Client: What stands out in the site on this target, the bacterial 5-carboxymethyl-2-hydroxymuconate isomerase?

Consultant: A glycine in a helix. With no side chain, it leaves the backbone open for a binder to lie against. The structures and binding effects here are all computed, with no experimental measurement behind them.

Client: These are the sequences, each numbered sequentially rather than by an antibody scheme.

Target: MPIITVSGIHNPSLDLNGLSKQIKRAVSGVGKLKLTEEQVTVFFPPDMNGIPHSEEIVVKIEGLFESPERTSAVRKTLANCVGAVVESFAREHLRHCRLIEVLVYEFRPATGFASIELKPEKEETQSD

Starting nanobody: EVQLVESGGGLVQAGGSLRLSCVASGITVYDSLLAWYRQPPGNERDWVATILFRAIRYADSVKGRFTVSRDNAKNTLYLQMNSLEPEDTATYYCWDYFNKIWGQGTLVTVSS

Predicted starting complex, target first:
Amino acid sequence: MPIITVSGIHNPSLDLNGLSKQIKRAVSGVGKLKLTEEQVTVFFPPDMNGIPHSEEIVVKIEGLFESPERTSAVRKTLANCVGAVVESFAREHLRHCRLIEVLVYEFRPATGFASIELKPEKEETQSD
Amino acid sequence: EVQLVESGGGLVQAGGSLRLSCVASGITVYDSLLAWYRQPPGNERDWVATILFRAIRYADSVKGRFTVSRDNAKNTLYLQMNSLEPEDTATYYCWDYFNKIWGQGTLVTVSS
């Protein structure tokens, strides 16, 4: 499950839910990744140093499991497609933004990984 | 229903130019995340270019030689291919990332 961290957006009034949705759709559209939108997590961390406007956006795509089909070419496609989504957002909403960088990191789960799923216990309800 | 229909492929000599078209229906090309991909004979589909609104990104192998454009009135995406090389020989496809729809493809053959 890849984690996408979008750093450098300092205006909390912007539609980040919409941006997150478009990023997830761009990732799932890179067919060789074999990822659904639900398998992608997107975060927008604040910068506590308080830069008043966004000049630079850094996107880190982490936790992308290695596979033979996820070649460097596929990862470059991923970086460029997510980059296009972020660039389109920045051109519309972030007039001071001058640089967008997208970094893709491979992950080998054998080196250290755990997945713990917490499902709420369901009550069965008789509808009649 | 979303459809993408490519056209404009053909045989061209090395150094030549060709313009491919992708006519869309069921979407608007301007606000869709669209791409050109190509599949060389016997190989996998390779990414060529991606466009969303005014953002355009190219693969390194085609940068400076290929240009993506749109005609919003005709709801059509274009790929202008200049300085063609034999390595550009492939079936070229439109792709809609959001709806996950391919076109049927158009064959480009570049002879040496």

Consultant: That glycine is G29. The site is mainly two helical stretches of the target, around Q22 to K32 and K76 to E92.

Client: The first mutant is L52→P + R57→Y. In the binder's CDR2, L52 touches target V85 and S88, with a backbone hydrogen bond to S88. R57 hydrogen-bonds to target N80 and lies against A84.

Consultant: It ranks far worse, with no reliable pose. Proline restricts the backbone and tyrosine lacks arginine's charge, so either could be responsible.

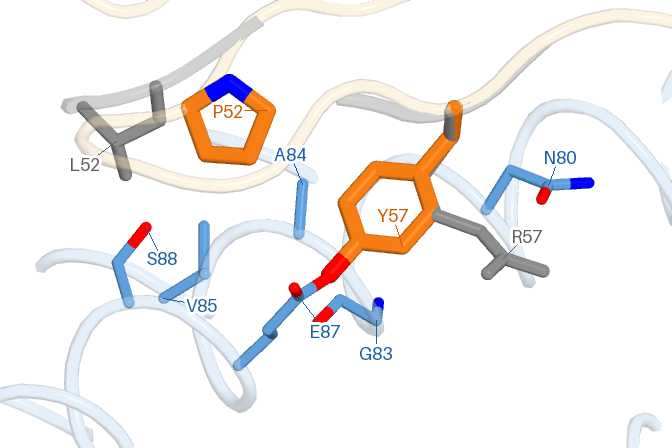
L52→P + R57→Y laid onto the earlier pose near target N80, A84, V85 and S88, with old side chains gray, new ones orange and target residues blue. In every panel, a dashed line is a polar contact in that particular model; the text counts only contacts that most of the models share.

Client: And R57→Q alone, at that N80 and A84 contact?

Consultant: Predicted affinity falls sharply, and the binder's placement is uncertain. Glutamine can hydrogen-bond, but perhaps arginine's reach or charge is needed.

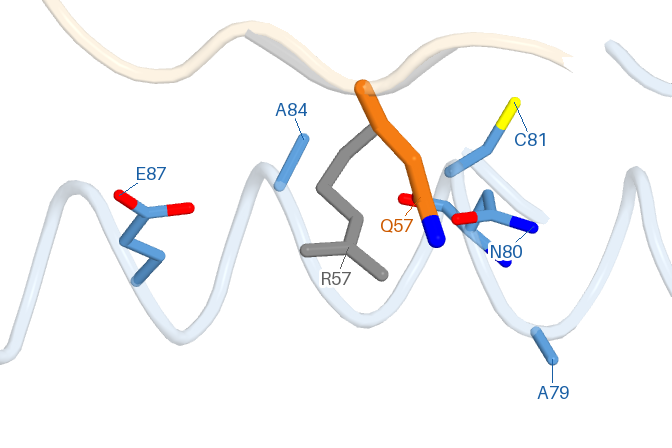
R57→Q laid onto the earlier pose near target N80, A84 and E87.

Client: What about K100→N in CDR3? The lysine hydrogen-bonds to target S28 and forms a salt bridge with E37.

Consultant: The modelled interaction gets much weaker, without a dependable pose. Short, neutral asparagine cannot supply that salt bridge, a plausible cause.

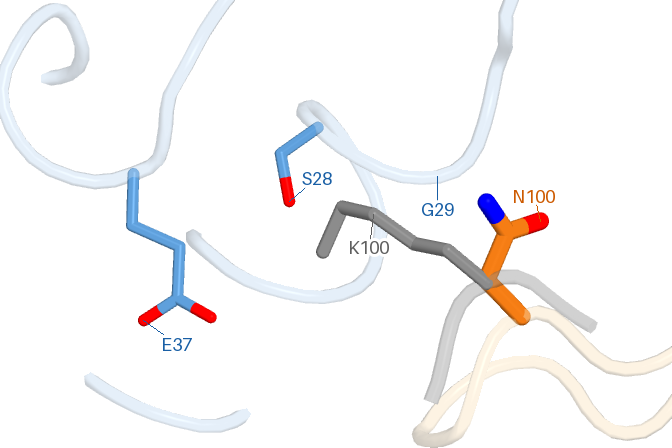
K100→N near target S28, G29 and E37.

Client: R54→W? This CDR2 arginine only grazes target R91.

Consultant: It underperforms in silico. Tryptophan does settle against R91 and removes a pairing of like charges, so the contacts don't explain the loss.

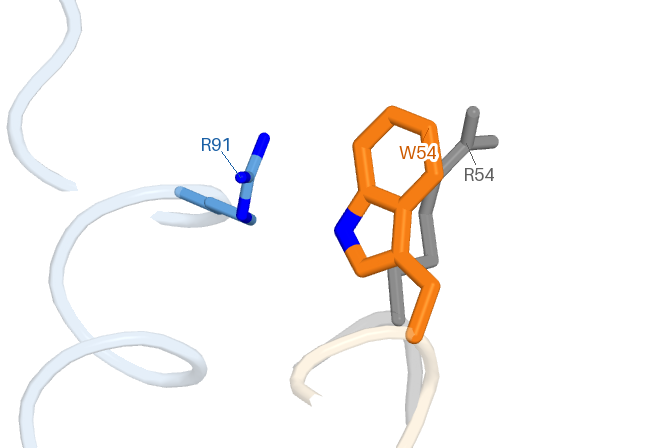
R54→W beside target R91.

Client: Take L33→M + L52→P. L33, in CDR1, rests on target A26 and V85, while L52 meets V85 and S88.

Consultant: The pair is predicted to destabilize the complex greatly, and no trustworthy pose emerges. Both proline mutants fare badly, but neither isolates that swap.

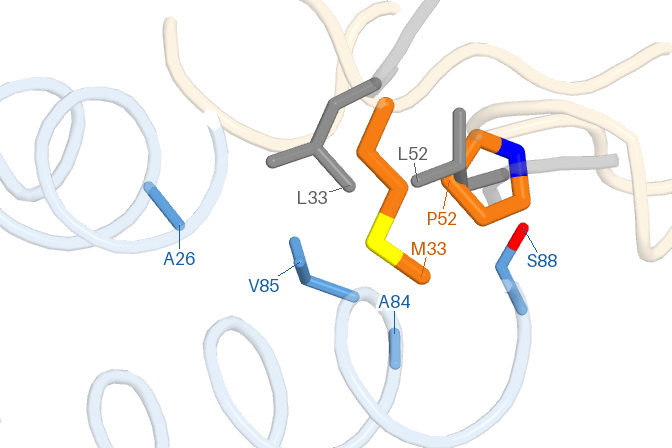
L33→M + L52→P near target A26, V85 and S88.

Client: T50→V + Y97→K? Both old residues touch target C81, and Y97, in CDR3, also covers G29.

Consultant: This ranks far worse and has no convincing pose. Lysine may bring charge into a largely nonpolar patch, though the lost threonine hydroxyl could matter too.

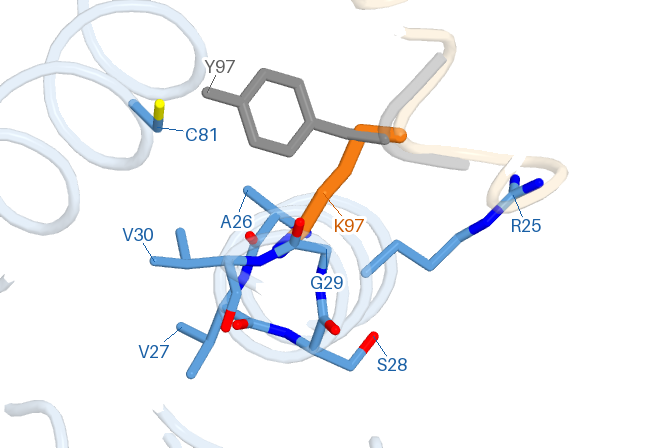
Y97→K laid onto the earlier pose near target A26, G29 and C81.

Client: How about W95→D? That CDR3 tryptophan lies on target G29 and hydrogen-bonds to its backbone.

Consultant: Predicted affinity falls steeply, leaving the pose unresolved. Aspartate has neither the broad ring nor the donor NH that seem to suit an exposed glycine.

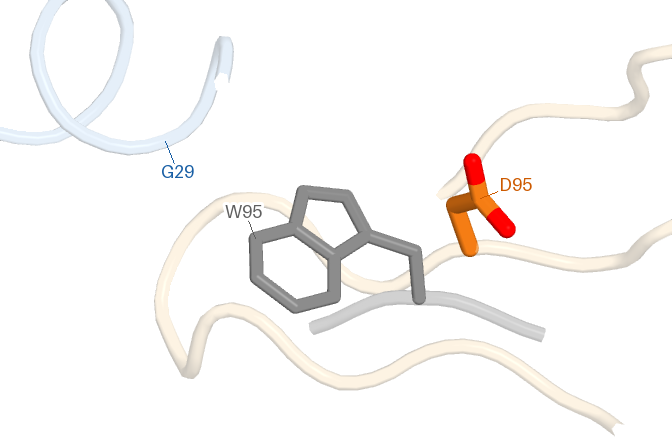
W95→D beside target G29.

Client: L33→V + R54→Q changes the leucine on target A26 and V85, and the arginine skirting R91. What happens?

Consultant: It underperforms badly in silico, with no settled placement. Valine may be too short to span the two helices, but the swaps aren't separated.

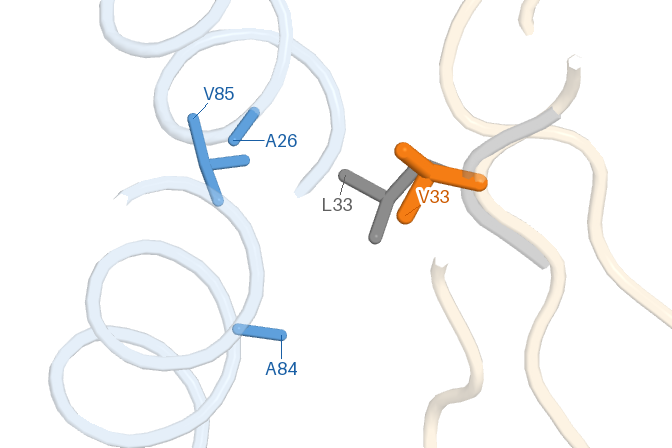
L33→V laid onto the earlier pose near target A26, A84 and V85.

Client: I56→Y + Y97→T? I56, in CDR2, just brushes target E87, and Y97 sits on G29 and C81.

Consultant: This ranks better and replaces the starting nanobody as the working design. Y56 still only brushes E87, while T97 contacts A26 and G29. Elsewhere, binder R54 moves against R91, framework D60 gains a salt bridge with target K76, and T50 loses C81. The binder may be reseating, though this mutant can't apportion the credit.

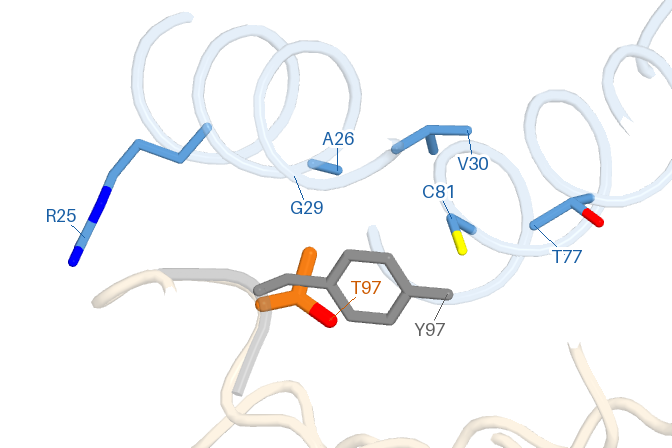
Y97→T near target A26, G29 and C81.

Client: Then T97→F, where threonine now meets target A26 and G29?

Consultant: The modelled interaction gets stronger, and F97 joins the working design. It keeps both contacts and adds C81. Binder W47 and T50 also close onto C81, and L33 onto V85. A nonpolar ring probably fills the space between the helices better.

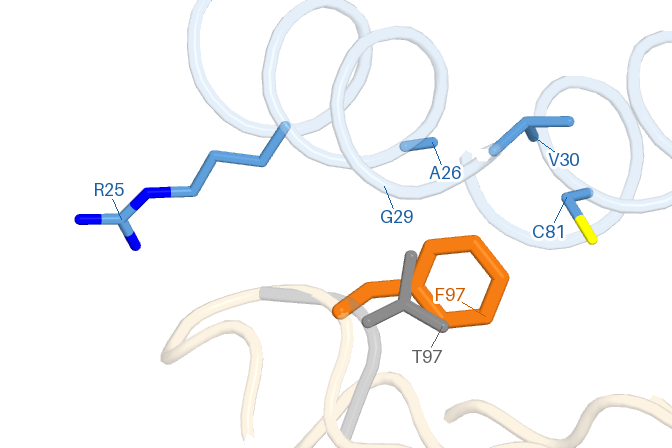
T97→F near target A26, G29 and C81.

Client: L52→I + R54→M? L52 contacts target V85 and S88, and R54 now lies along R91, hydrogen-bonding to its backbone.

Consultant: Predicted affinity is about unchanged, so the working design stays. I52 shifts to A84, and M54 makes only glancing contact with E87 and R91. The old contacts may be dispensable, or the swaps may offset each other.

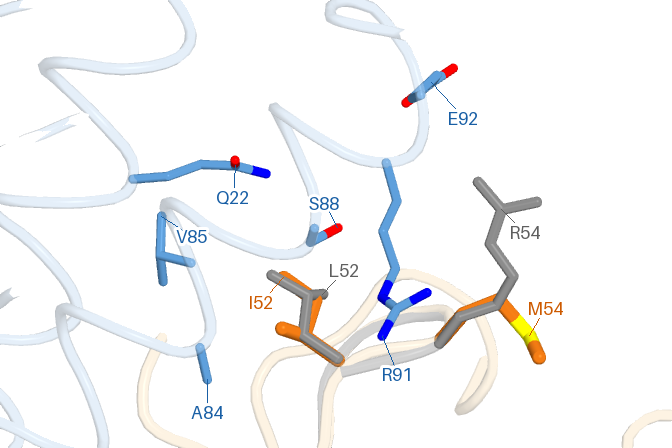
L52→I + R54→M near target A84, V85, S88 and R91.

Client: K100→L, at the lysine linking target S28 and E37?

Consultant: It is predicted to destabilize the complex. Leucine hardly reaches S28 and G29, and both the hydrogen bond and the salt bridge go. As with asparagine, losing a long, positive side chain seems costly.

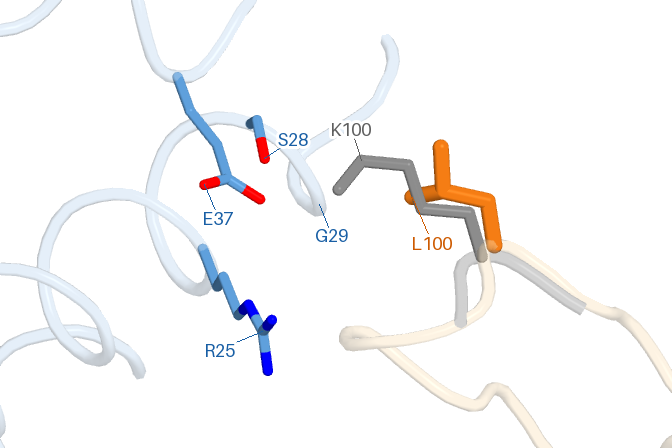
K100→L near target S28, G29 and E37.

Client: What does R57→Q do in this working design, where arginine still holds target N80 and A84?

Consultant: It ranks far worse. Glutamine still touches both, but trades the N80 hydrogen bond for one to E87. That suggests the N80 bond or the positive charge matters more than simple contact.

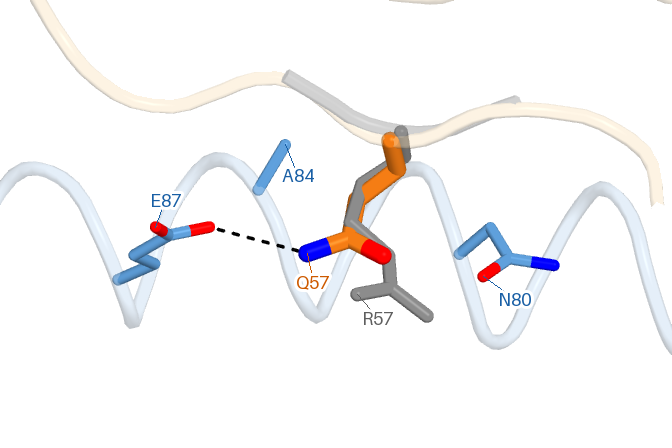
R57→Q near target N80, A84 and E87.

Client: F53→Y + K100→R? F53, in CDR2, leans on target S88, and K100 engages S28 and E37.

Consultant: It performs about the same in silico and isn't kept. Y53 stays on S88. R100 loses the E37 salt bridge but hydrogen-bonds to both the side chain and backbone of S28, which may compensate.

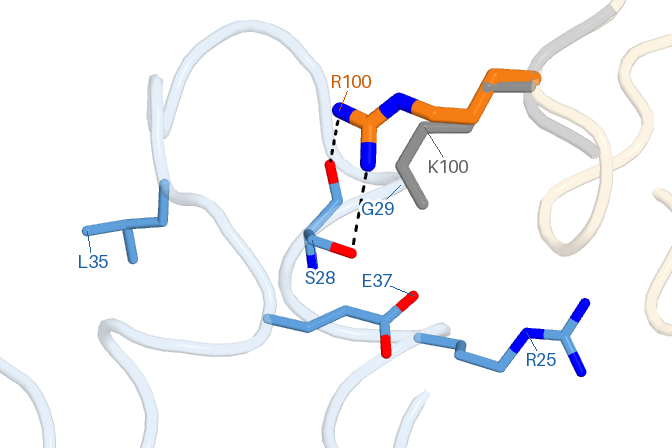
K100→R near target S28, G29 and E37.

Client: Y56→I + R57→N? The tyrosine skims target E87, and the arginine has its N80 bond and A84 contact.

Consultant: The modelled interaction gets far weaker. I56 also skims E87, while N57 touches N80 without the hydrogen bond and loses A84. Binder F97 gains V30, but L33, W47 and A55 lose V85, C81 and S88 respectively. Given the glutamine mutants, I suspect position 57, although the other swap may contribute.

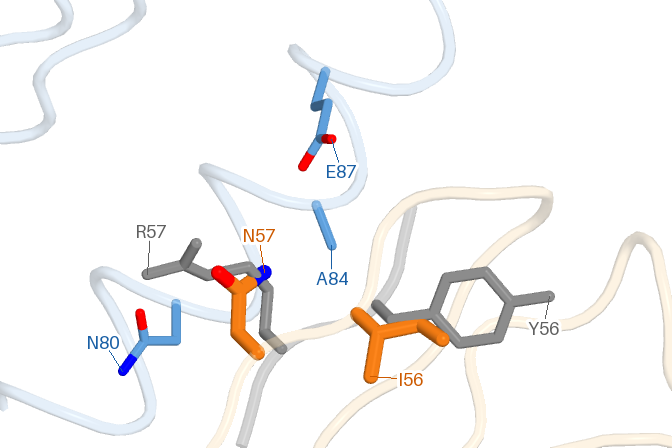
Y56→I + R57→N near target N80, A84 and E87.

Client: F97→Y adds a hydroxyl to the ring on target A26, G29 and C81. How does it fare?

Consultant: Predicted affinity falls a long way. Tyrosine keeps G29 and C81 but exchanges A26 for V30. Binder L33 loses V85 and W47 loses C81, although L52 regains its backbone bond to S88. The hydroxyl probably fits poorly here and displaces the ring, which would also fit the earlier gain with the smaller threonine.

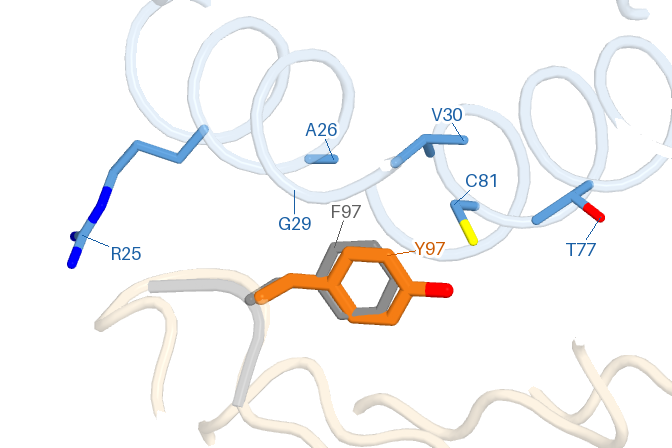
F97→Y near target A26, G29, V30 and C81.

Client: And F53→K, replacing the ring on target S88?

Consultant: It outperforms the working design in silico and is carried forward. Lysine gives up S88 for a salt bridge with target E92. Charge pairing likely offers more at this polar edge than a ring does.

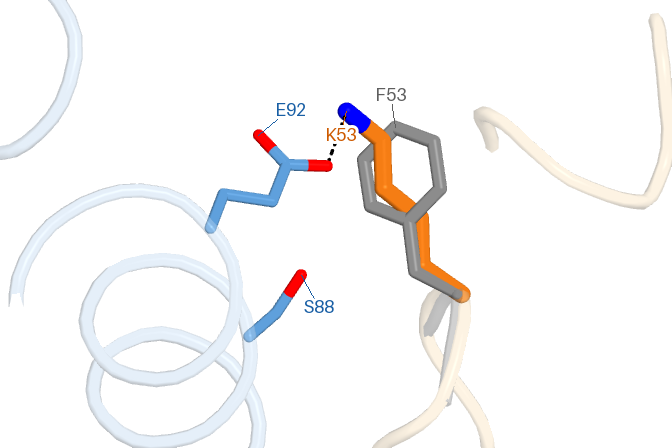
F53→K near target S88 and E92.

Client: Which design comes out best overall?

Consultant: That one, which is the start with F53→K + I56→Y + Y97→F. It ranks far better than the starting nanobody, and its interface is predicted with confidence.

Final sequence: EVQLVESGGGLVQAGGSLRLSCVASGITVYDSLLAWYRQPPGNERDWVATILKRAYRYADSVKGRFTVSRDNAKNTLYLQMNSLEPEDTATYYCWDFFNKIWGQGTLVTVSS

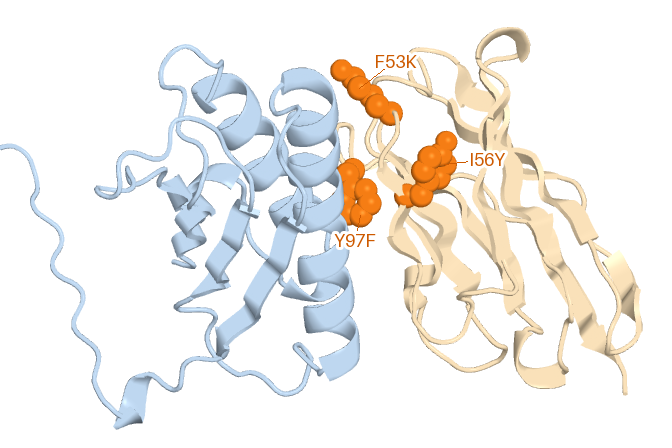
The whole final complex, target pale blue and binder pale orange, with side chains that differ from the start as orange spheres.

Client: So what does this target want from a binder?

Consultant: The predictions favor a nonpolar center over target A26, G29, C81 and V85. That means phenylalanine at binder position 97 and tryptophan at 95, bonded to the G29 backbone. L33, W47 and T50 surround them, though none is tested alone.

Around that center they favor long, positive side chains: arginine at 57 for target N80, lysine at 53 for E92, and lysine at 100 for S28 and E37, where arginine may also serve. Framework E44 and D60 add salt bridges to target K32 and K76. Y56 has no demonstrated benefit of its own.

They disfavor tyrosine at 97, aspartate at 95, tryptophan at 54, and shorter, neutral residues at 57 or 100. Proline at 52 and lysine at 97 are also suspect, but appear only alongside other swaps.